Redesigning a nanobody against a DUF2325 domain-containing protein from Bacillaceae

Target sequence: MRKVVAVIGGSQKQTYKKIGEKYGVQILFHSGKNGSKKELQNVVKKADCCVLLLGACGHVSMDLVKIACKKQGKELLFHNGFGASGAIQRCVNHLNQIA

Starting nanobody, numbered sequentially along the chain: QVQLQESGGGLVQAGGSLRLSCAASGGTSLIEYMAWFRQAPGKAREFAAGISVGSGSTDYEDSVKGRFTISRDNAKNTMYLQMNSLKPEDTAVYYCAAHPDIWNPSGRDGILRLYWGKGTQVTVSS

Folding the sequences together gives this model.
């Protein structure tokens, strides 16, 4: 099964998916705007690695993702670089390190 | 690098009690949250109880509320799980987990890592 990388924040869903295909991972995208607790819990549940794009995600959604990761035993990367390619690369590198 | 060591597991009759301990060492000043997870044979690892290091706030999975109590001794960097009124369904390997919360609003990259102990077996006989 392909590994799943959740990208939380931003708006470039198709770009993120293209980058994921390059690395052989599936991308789950959530904008991090007005996200419900249930939506964000489900995104975290499905993901093997989560990355949150700082500055492109609402404060409420960020707090909900942190809580979900803690309760689901998941790690969460915070990314403050420009462009999602670096964020996805960090998740891919992390997944390869723990595989 | 955080290291976690569980102890206190064993065999106990239904209705009995056990107290689990998790001692943390290495880089412990960064730990913000600790938790107990459990894994029954053939099942996924599940959250049981968690505690915030700073505030002392606790949280419990519904199936253990009222029976389990999580606590922490900050001076010893040790977390405890008091398990009362044990049932056969509580049989599992119990894992201590900890993560430093390296949330950094100054805009630097970070990670909310999760460190795991090796686990301790709890077996509840009928």
């Amino acid at each position: 099964m392909r590994k799943v990388v959740a990208v939380i924040g931003g708006s470039q869903k198709q770009t993120y998916k293209k980058i994921g295909e390059k690395y052989g991972v599936q991308i789950l995208f959530h904008s991090g705007k007005n996200g419900s607790k249930k939506e964000l819990q489900n995104v975290v549940k499905k993901a093997d690695c989560c990355v949150l794009l700082l500055g492109a995600c609402g404060h409420v959604s960020m707090d909900l993702v942190k809580i979900a990761c803690k309760k689901q035993g998941k790690e969460l990367l915070f990314h403050n670089g420009f462009g999602a390619s670096g964020a996805i690369q960090r998740c891919v590198n992390h997944l390869n390190q723990i595989a | 690098q955080v290291q976690l060591q569980e102890s206190g597991g064993g065999l106990v009759q239904a209705g009995g009690s056990l107290r689990l301990s998790c001692a943390a060492s290495g880089g412990t000043s960064l730990i913000e949250y600790m938790a107990w997870f459990r894994q029954a044979p053939g099942k996924a690892r599940e959250f049981a109880a968690g505690i915030s290091v700073g505030s002392g706030s606790t949280d419990y999975e519904d199936s253990v509320k009222g029976r389990f109590t999580i606590s922490r001794d900050n001076a010893k960097n040790t977390m405890y799980l008091q398990m009362n009124s044990l049932k056969p369904e509580d049989t599992a390997v119990y894992y201590c987990a900890a993560h430093p919360d390296i949330w950094n609003p100054s805009g630097r990259d970070g990670i909310l890592r999760l460190y795991w102990g090796k686990g301790t077996q709890v077996t509840v006989s009928s």

All structures and effects described here are computed predictions, assessed at the binding interface rather than measured.

What happens if the binder's CDR3 loop receives I111D and R113S together? The candidate is predicted to destabilize the complex severely, and the starting design remains the baseline. I111 rests against target L77, while R113 only grazes target E75 and H94. With both replaced, no reliable binding arrangement emerges. A charge beside a leucine is a plausible cause, but we cannot separate the two changes.

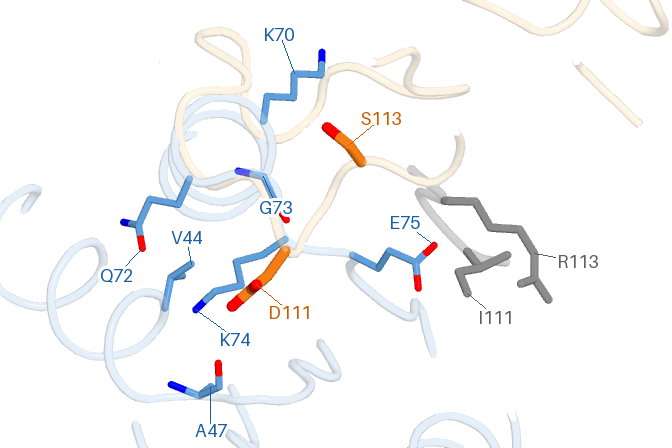
I111D and R113S overlaid on the earlier pose near target K70 and Q72 to E75, with old side chains gray, new ones orange and target residues blue. These views use one predicted model apiece and draw its polar contacts as dashes; the text counts only contacts that most of the models share.

How does Y33R, in the binder's CDR1, fare? It is predicted to be very harmful, so we drop it. The tyrosine lies against target K70, whereas the arginine version cannot be placed with confidence. An aromatic ring suits the hydrocarbon stem of a lysine, and a positive charge may be repelled by its tip.

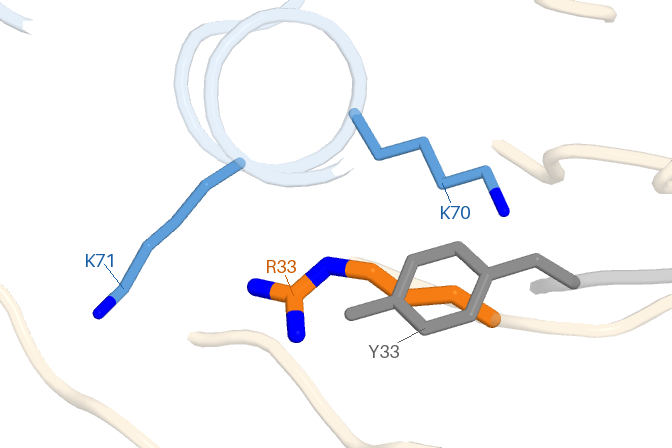
Y33R beside target K70 and K71.

And Y33V, which puts a small, uncharged side chain there? This too is predicted to destabilize the complex greatly and is set aside. Again the pose is uncertain. Charge repulsion cannot explain this result, which suggests that losing the ring against target K70 matters in itself.

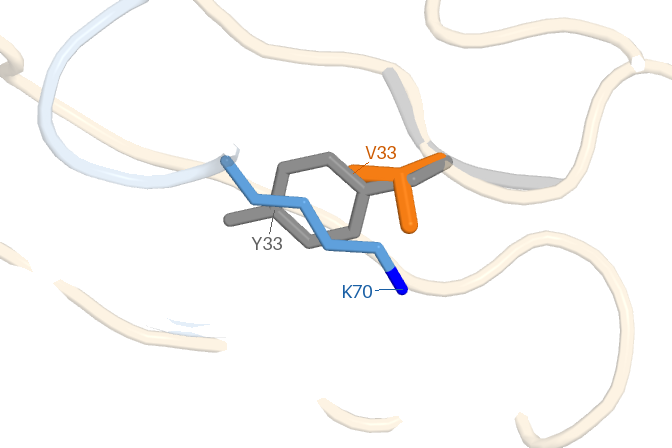
Y33V overlaid on the earlier pose, with target K70.

What does L112M do in CDR3? It is predicted to stabilize the complex and becomes the baseline. The leucine touches target K70 and L76, and its backbone hydrogen-bonds to the backbone of L76. Methionine preserves all this and also reaches target K66 and C69. Its longer, flexible chain probably fills the space between the target's helix and strand more fully.

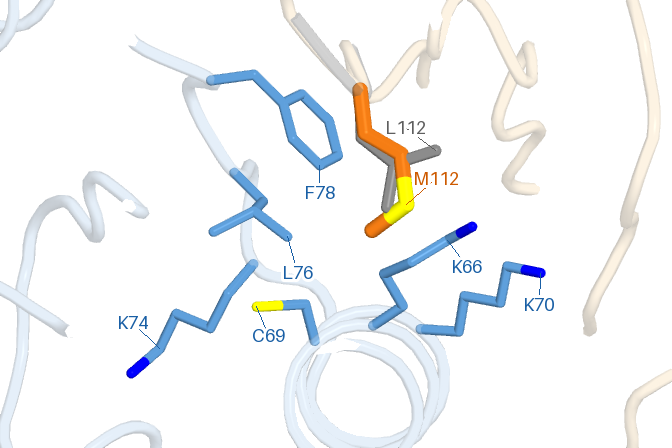
L112M among target K66, C69, K70, K74, L76 and F78.

Next, what about G110Y in the same loop? The prediction is that it does great harm, and glycine stays. The binder's G110 makes backbone hydrogen bonds to target F78 and R90, but with tyrosine no dependable pose is found. A backbone lying this close to the target may leave little room for a ring.

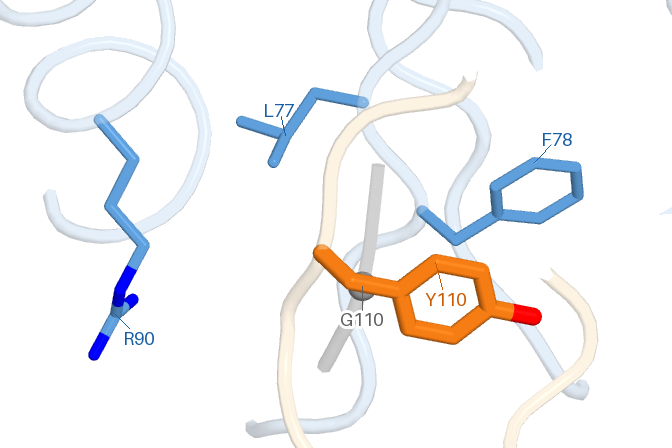
G110Y with target L77, F78 and R90.

Does E32D, shortening an acidic side chain in CDR1, make a difference? It is predicted to be harmless but no help, so the baseline stands. The glutamate has no consistent contact with the target, and the aspartate merely brushes target K70. This position seems to sit at the margin of the interface.

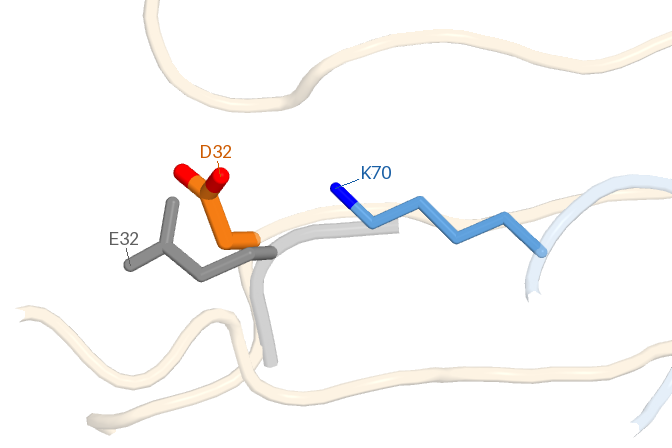
E32D near target K70.

What follows from G107D in CDR3? This change is predicted to destabilize the complex and is not kept. The glycine's backbone hydrogen-bonds to target N80, while the aspartate has no lasting contact. The binder also loses the hydrogen bonds from D109 to target N80 and from G110 to target R90. Its D101 gains a salt bridge to target K66, apparently too little to offset what looks like a shifted loop.

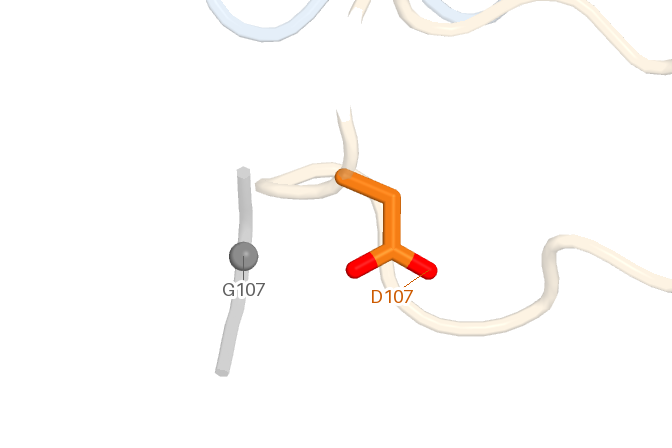
G107D with the old binder overlaid on the new pose, and no target residue near enough to draw.

How about L114V, toward the end of CDR3? It is predicted to be helpful, and it joins L112M in the baseline. Valine gives up the leucine's contact with target G73 but still touches target E75 and keeps the backbone hydrogen bond to it. The binder's R113 now settles against E75 as well. Valine favors an extended backbone, which may help this stretch lie along the target.

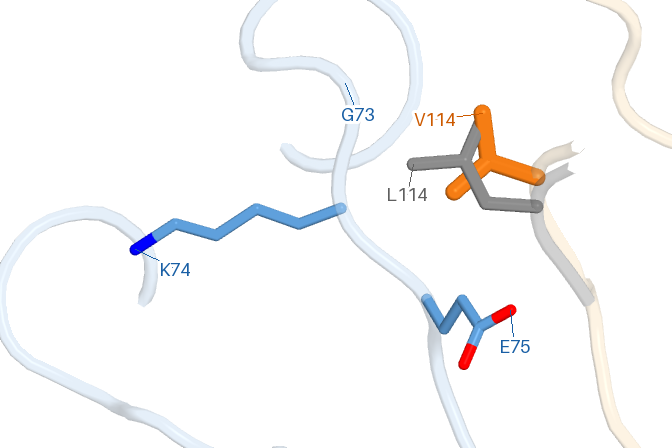
L114V beside target G73, K74 and E75.

Suppose CDR3 takes H99F and D109Y at once: what then? The pair is predicted to stabilize the complex substantially, and both are carried forward. The binder's F99 keeps the histidine's contact with target K70 and adds G73. Y109 gives up the aspartate's hydrogen bond to the backbone of target N80, but lies against H79 as well as R90. Meanwhile, the binder's M112 trades target K66 for F78. Broader nonpolar contact may explain the gain, though neither change can claim it alone.

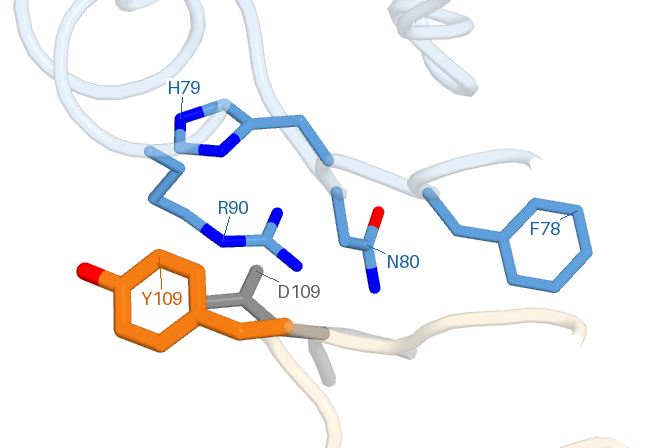
D109Y with target F78, H79, N80 and R90.

What do D101E and R108K, two charge-preserving changes in CDR3, bring? Their predicted effect is neutral, and neither is adopted. Either acid at binder position 101 forms a salt bridge with target K66 and touches F78. Position 108 bonds to target N80 backbone to backbone, which lysine can do as well as arginine. The binder's D59 also comes to rest against target K71, with no evident benefit.

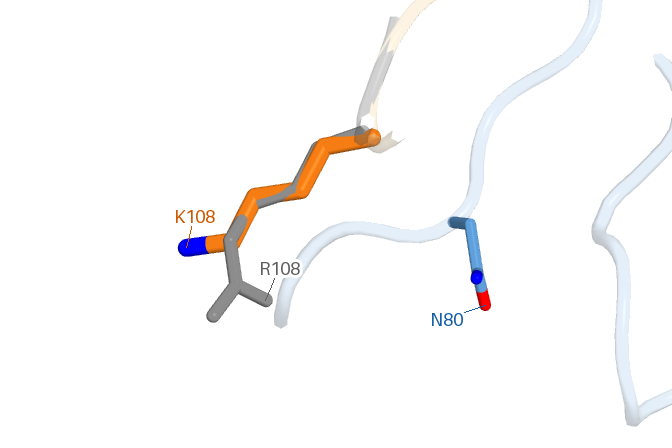
R108K beside target N80.

Where does D59E, in CDR2, leave us? It is predicted to be harmless, with no gain, so aspartate remains. The binder's D59 forms a salt bridge with target K71, while the longer glutamate simply leans on that lysine. This particular bridge therefore seems dispensable, at least when another contact takes its place.

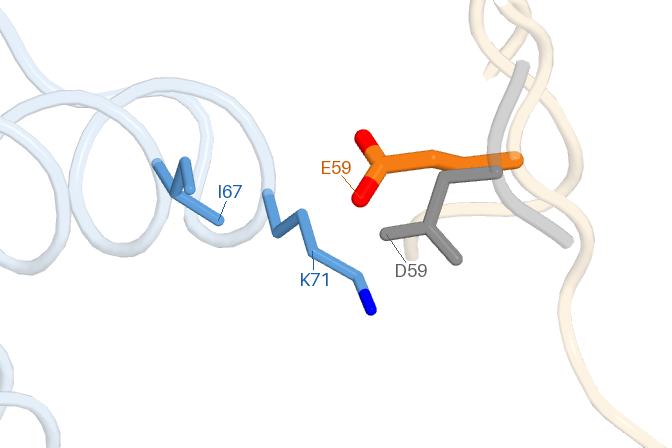
D59E with target I67 and K71.

Back in CDR3, what is the effect of V114E? A large destabilization of the complex is predicted, and we keep the valine. It sits against target E75 and hydrogen-bonds to it through the backbone, whereas the glutamate candidate has no trustworthy pose. Bringing two negative charges together is the likely problem.

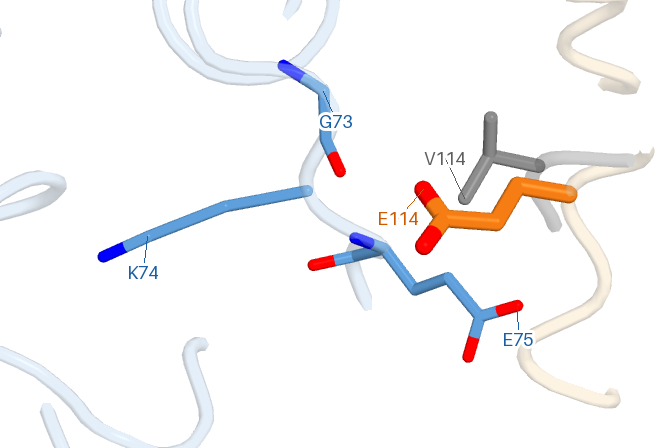
V114E overlaid on the earlier pose, with target G73, K74 and E75.

What if the binder takes Y109R? The change is predicted to be neutral, so tyrosine stays in the baseline. Arginine retains the contacts with target H79 and R90 and adds a hydrogen bond to the backbone of target N80, which the binder's R108 now also touches. However, it brings a positive charge close to R90. These effects may cancel, and an aromatic ring does not appear essential here.

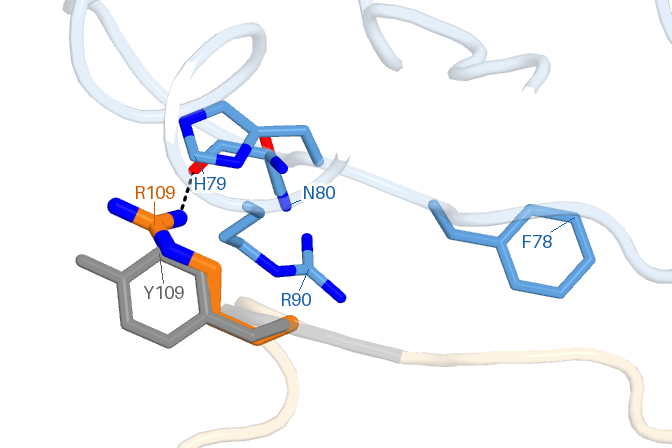
Y109R with target F78, H79, N80 and R90.

How does the binder respond to Y33N combined with V114E? This candidate is predicted to be very harmful and is discarded. The baseline has Y33 against target K70 and V114 against target E75, and replacing both leaves the pose unresolved. V114E was already very damaging alone, so we learn little about asparagine at position 33.

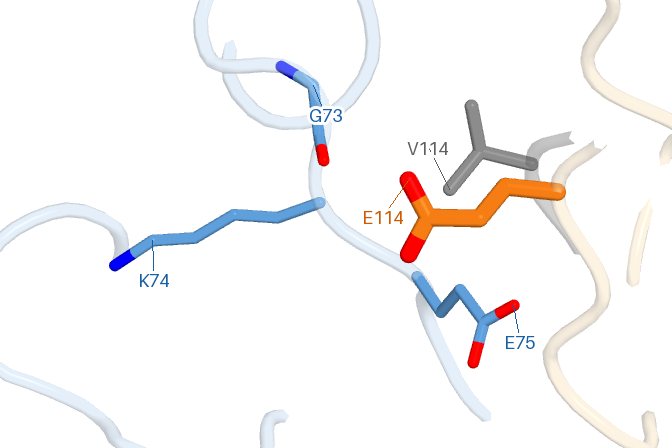
V114E from the double change, overlaid on the earlier pose near target G73, K74 and E75.

And D59N in CDR2 together with G110V in CDR3? They are predicted to destabilize the complex sharply, and neither is retained. Asparagine loses the salt bridge to target K71 and makes no stable contact instead. Valine keeps the backbone bond to target F78 but loses the one to R90. The binder's D101 also loses its bridge to target K66, and its W103 leaves target L54, although its R113 gains contact with target H94. Crowding at position 110 would fit the G110Y result, but D59N may share the blame.

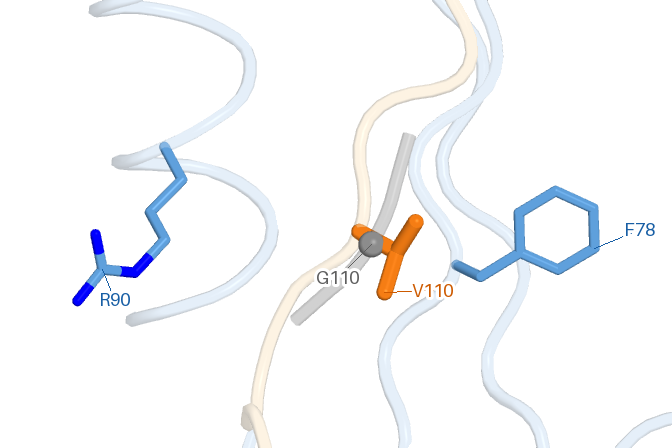
G110V beside target F78 and R90.

What comes of I111L, which only rearranges the side chain's carbons? It is predicted to be harmful, so isoleucine is kept. The binder's leucine still meets target L77 and even adds H94, so the contacts do not explain the loss. Perhaps isoleucine, which branches close to the backbone, better supports the extended shape of this stretch.

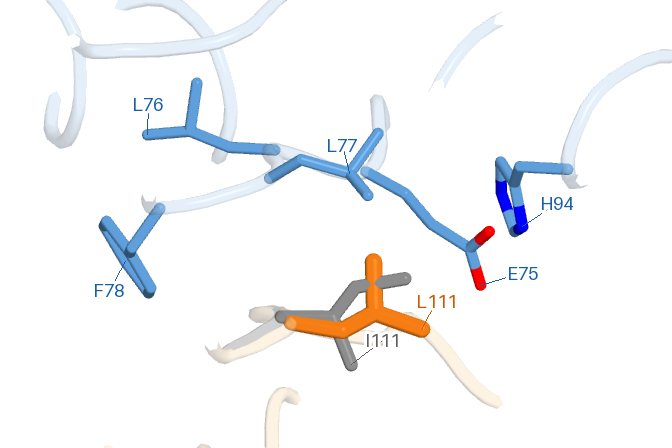
I111L among target E75, L76, L77, F78 and H94.

What does Y33L, a fairly large nonpolar side chain in CDR1, do? It is predicted to destabilize the complex greatly, and the baseline is unchanged. Leucine touches target K70 just as tyrosine does, so the contact alone does not account for the difference. Taken with arginine and valine, the result suggests that tyrosine's flat ring or its hydroxyl supplies something the others lack.

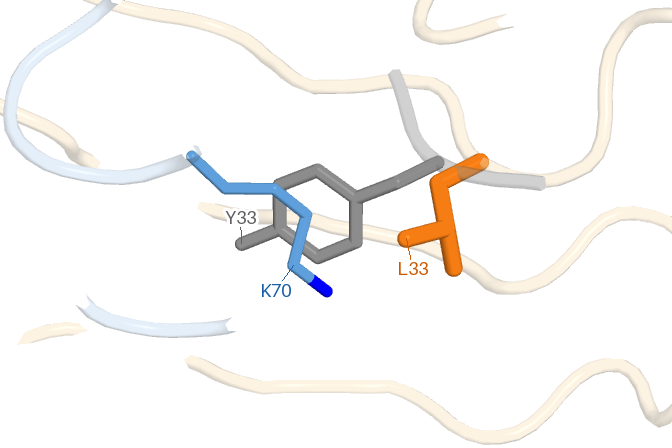
Y33L beside target K70.

The best design overall carries H99F, D109Y, L112M and L114V. It is predicted to form a much more stable complex than the starting nanobody, and its interface is modelled with confidence.

Final sequence: QVQLQESGGGLVQAGGSLRLSCAASGGTSLIEYMAWFRQAPGKAREFAAGISVGSGSTDYEDSVKGRFTISRDNAKNTMYLQMNSLKPEDTAVYYCAAFPDIWNPSGRYGIMRVYWGKGTQVTVSS

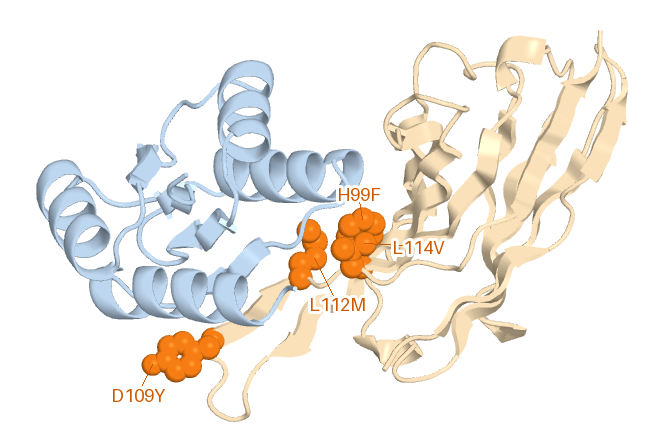
The whole final complex, with the target pale blue, the binder pale orange and side chains that differ from the start as orange spheres.

So what does this target want from a binder? The predictions favor a CDR3 that runs along the target from E75 to N80, held by backbone hydrogen bonds from binder positions 108, 110, 112 and 114. They favor glycine at 107 and 110, isoleucine at 111 against target L77, methionine at 112 reaching between helix and strand, and valine at 114 beside target E75. Phenylalanine at 99 and tyrosine at 109 are favored as a pair, although arginine does about as well at 109.

On the target's helix, the predictions favor binder Y33 against K70, with framework residues F37, F47 and W116 covering the stretch from target K71 to G73, though those framework positions are never varied. Acids at binder positions 59 and 101 face target K71 and K66, and their exact length seems to matter little. The predictions argue against replacing the binder's Y33, adding side chains to its two loop glycines, placing an acid beside target E75, or assuming that a swap as mild as I111L comes free.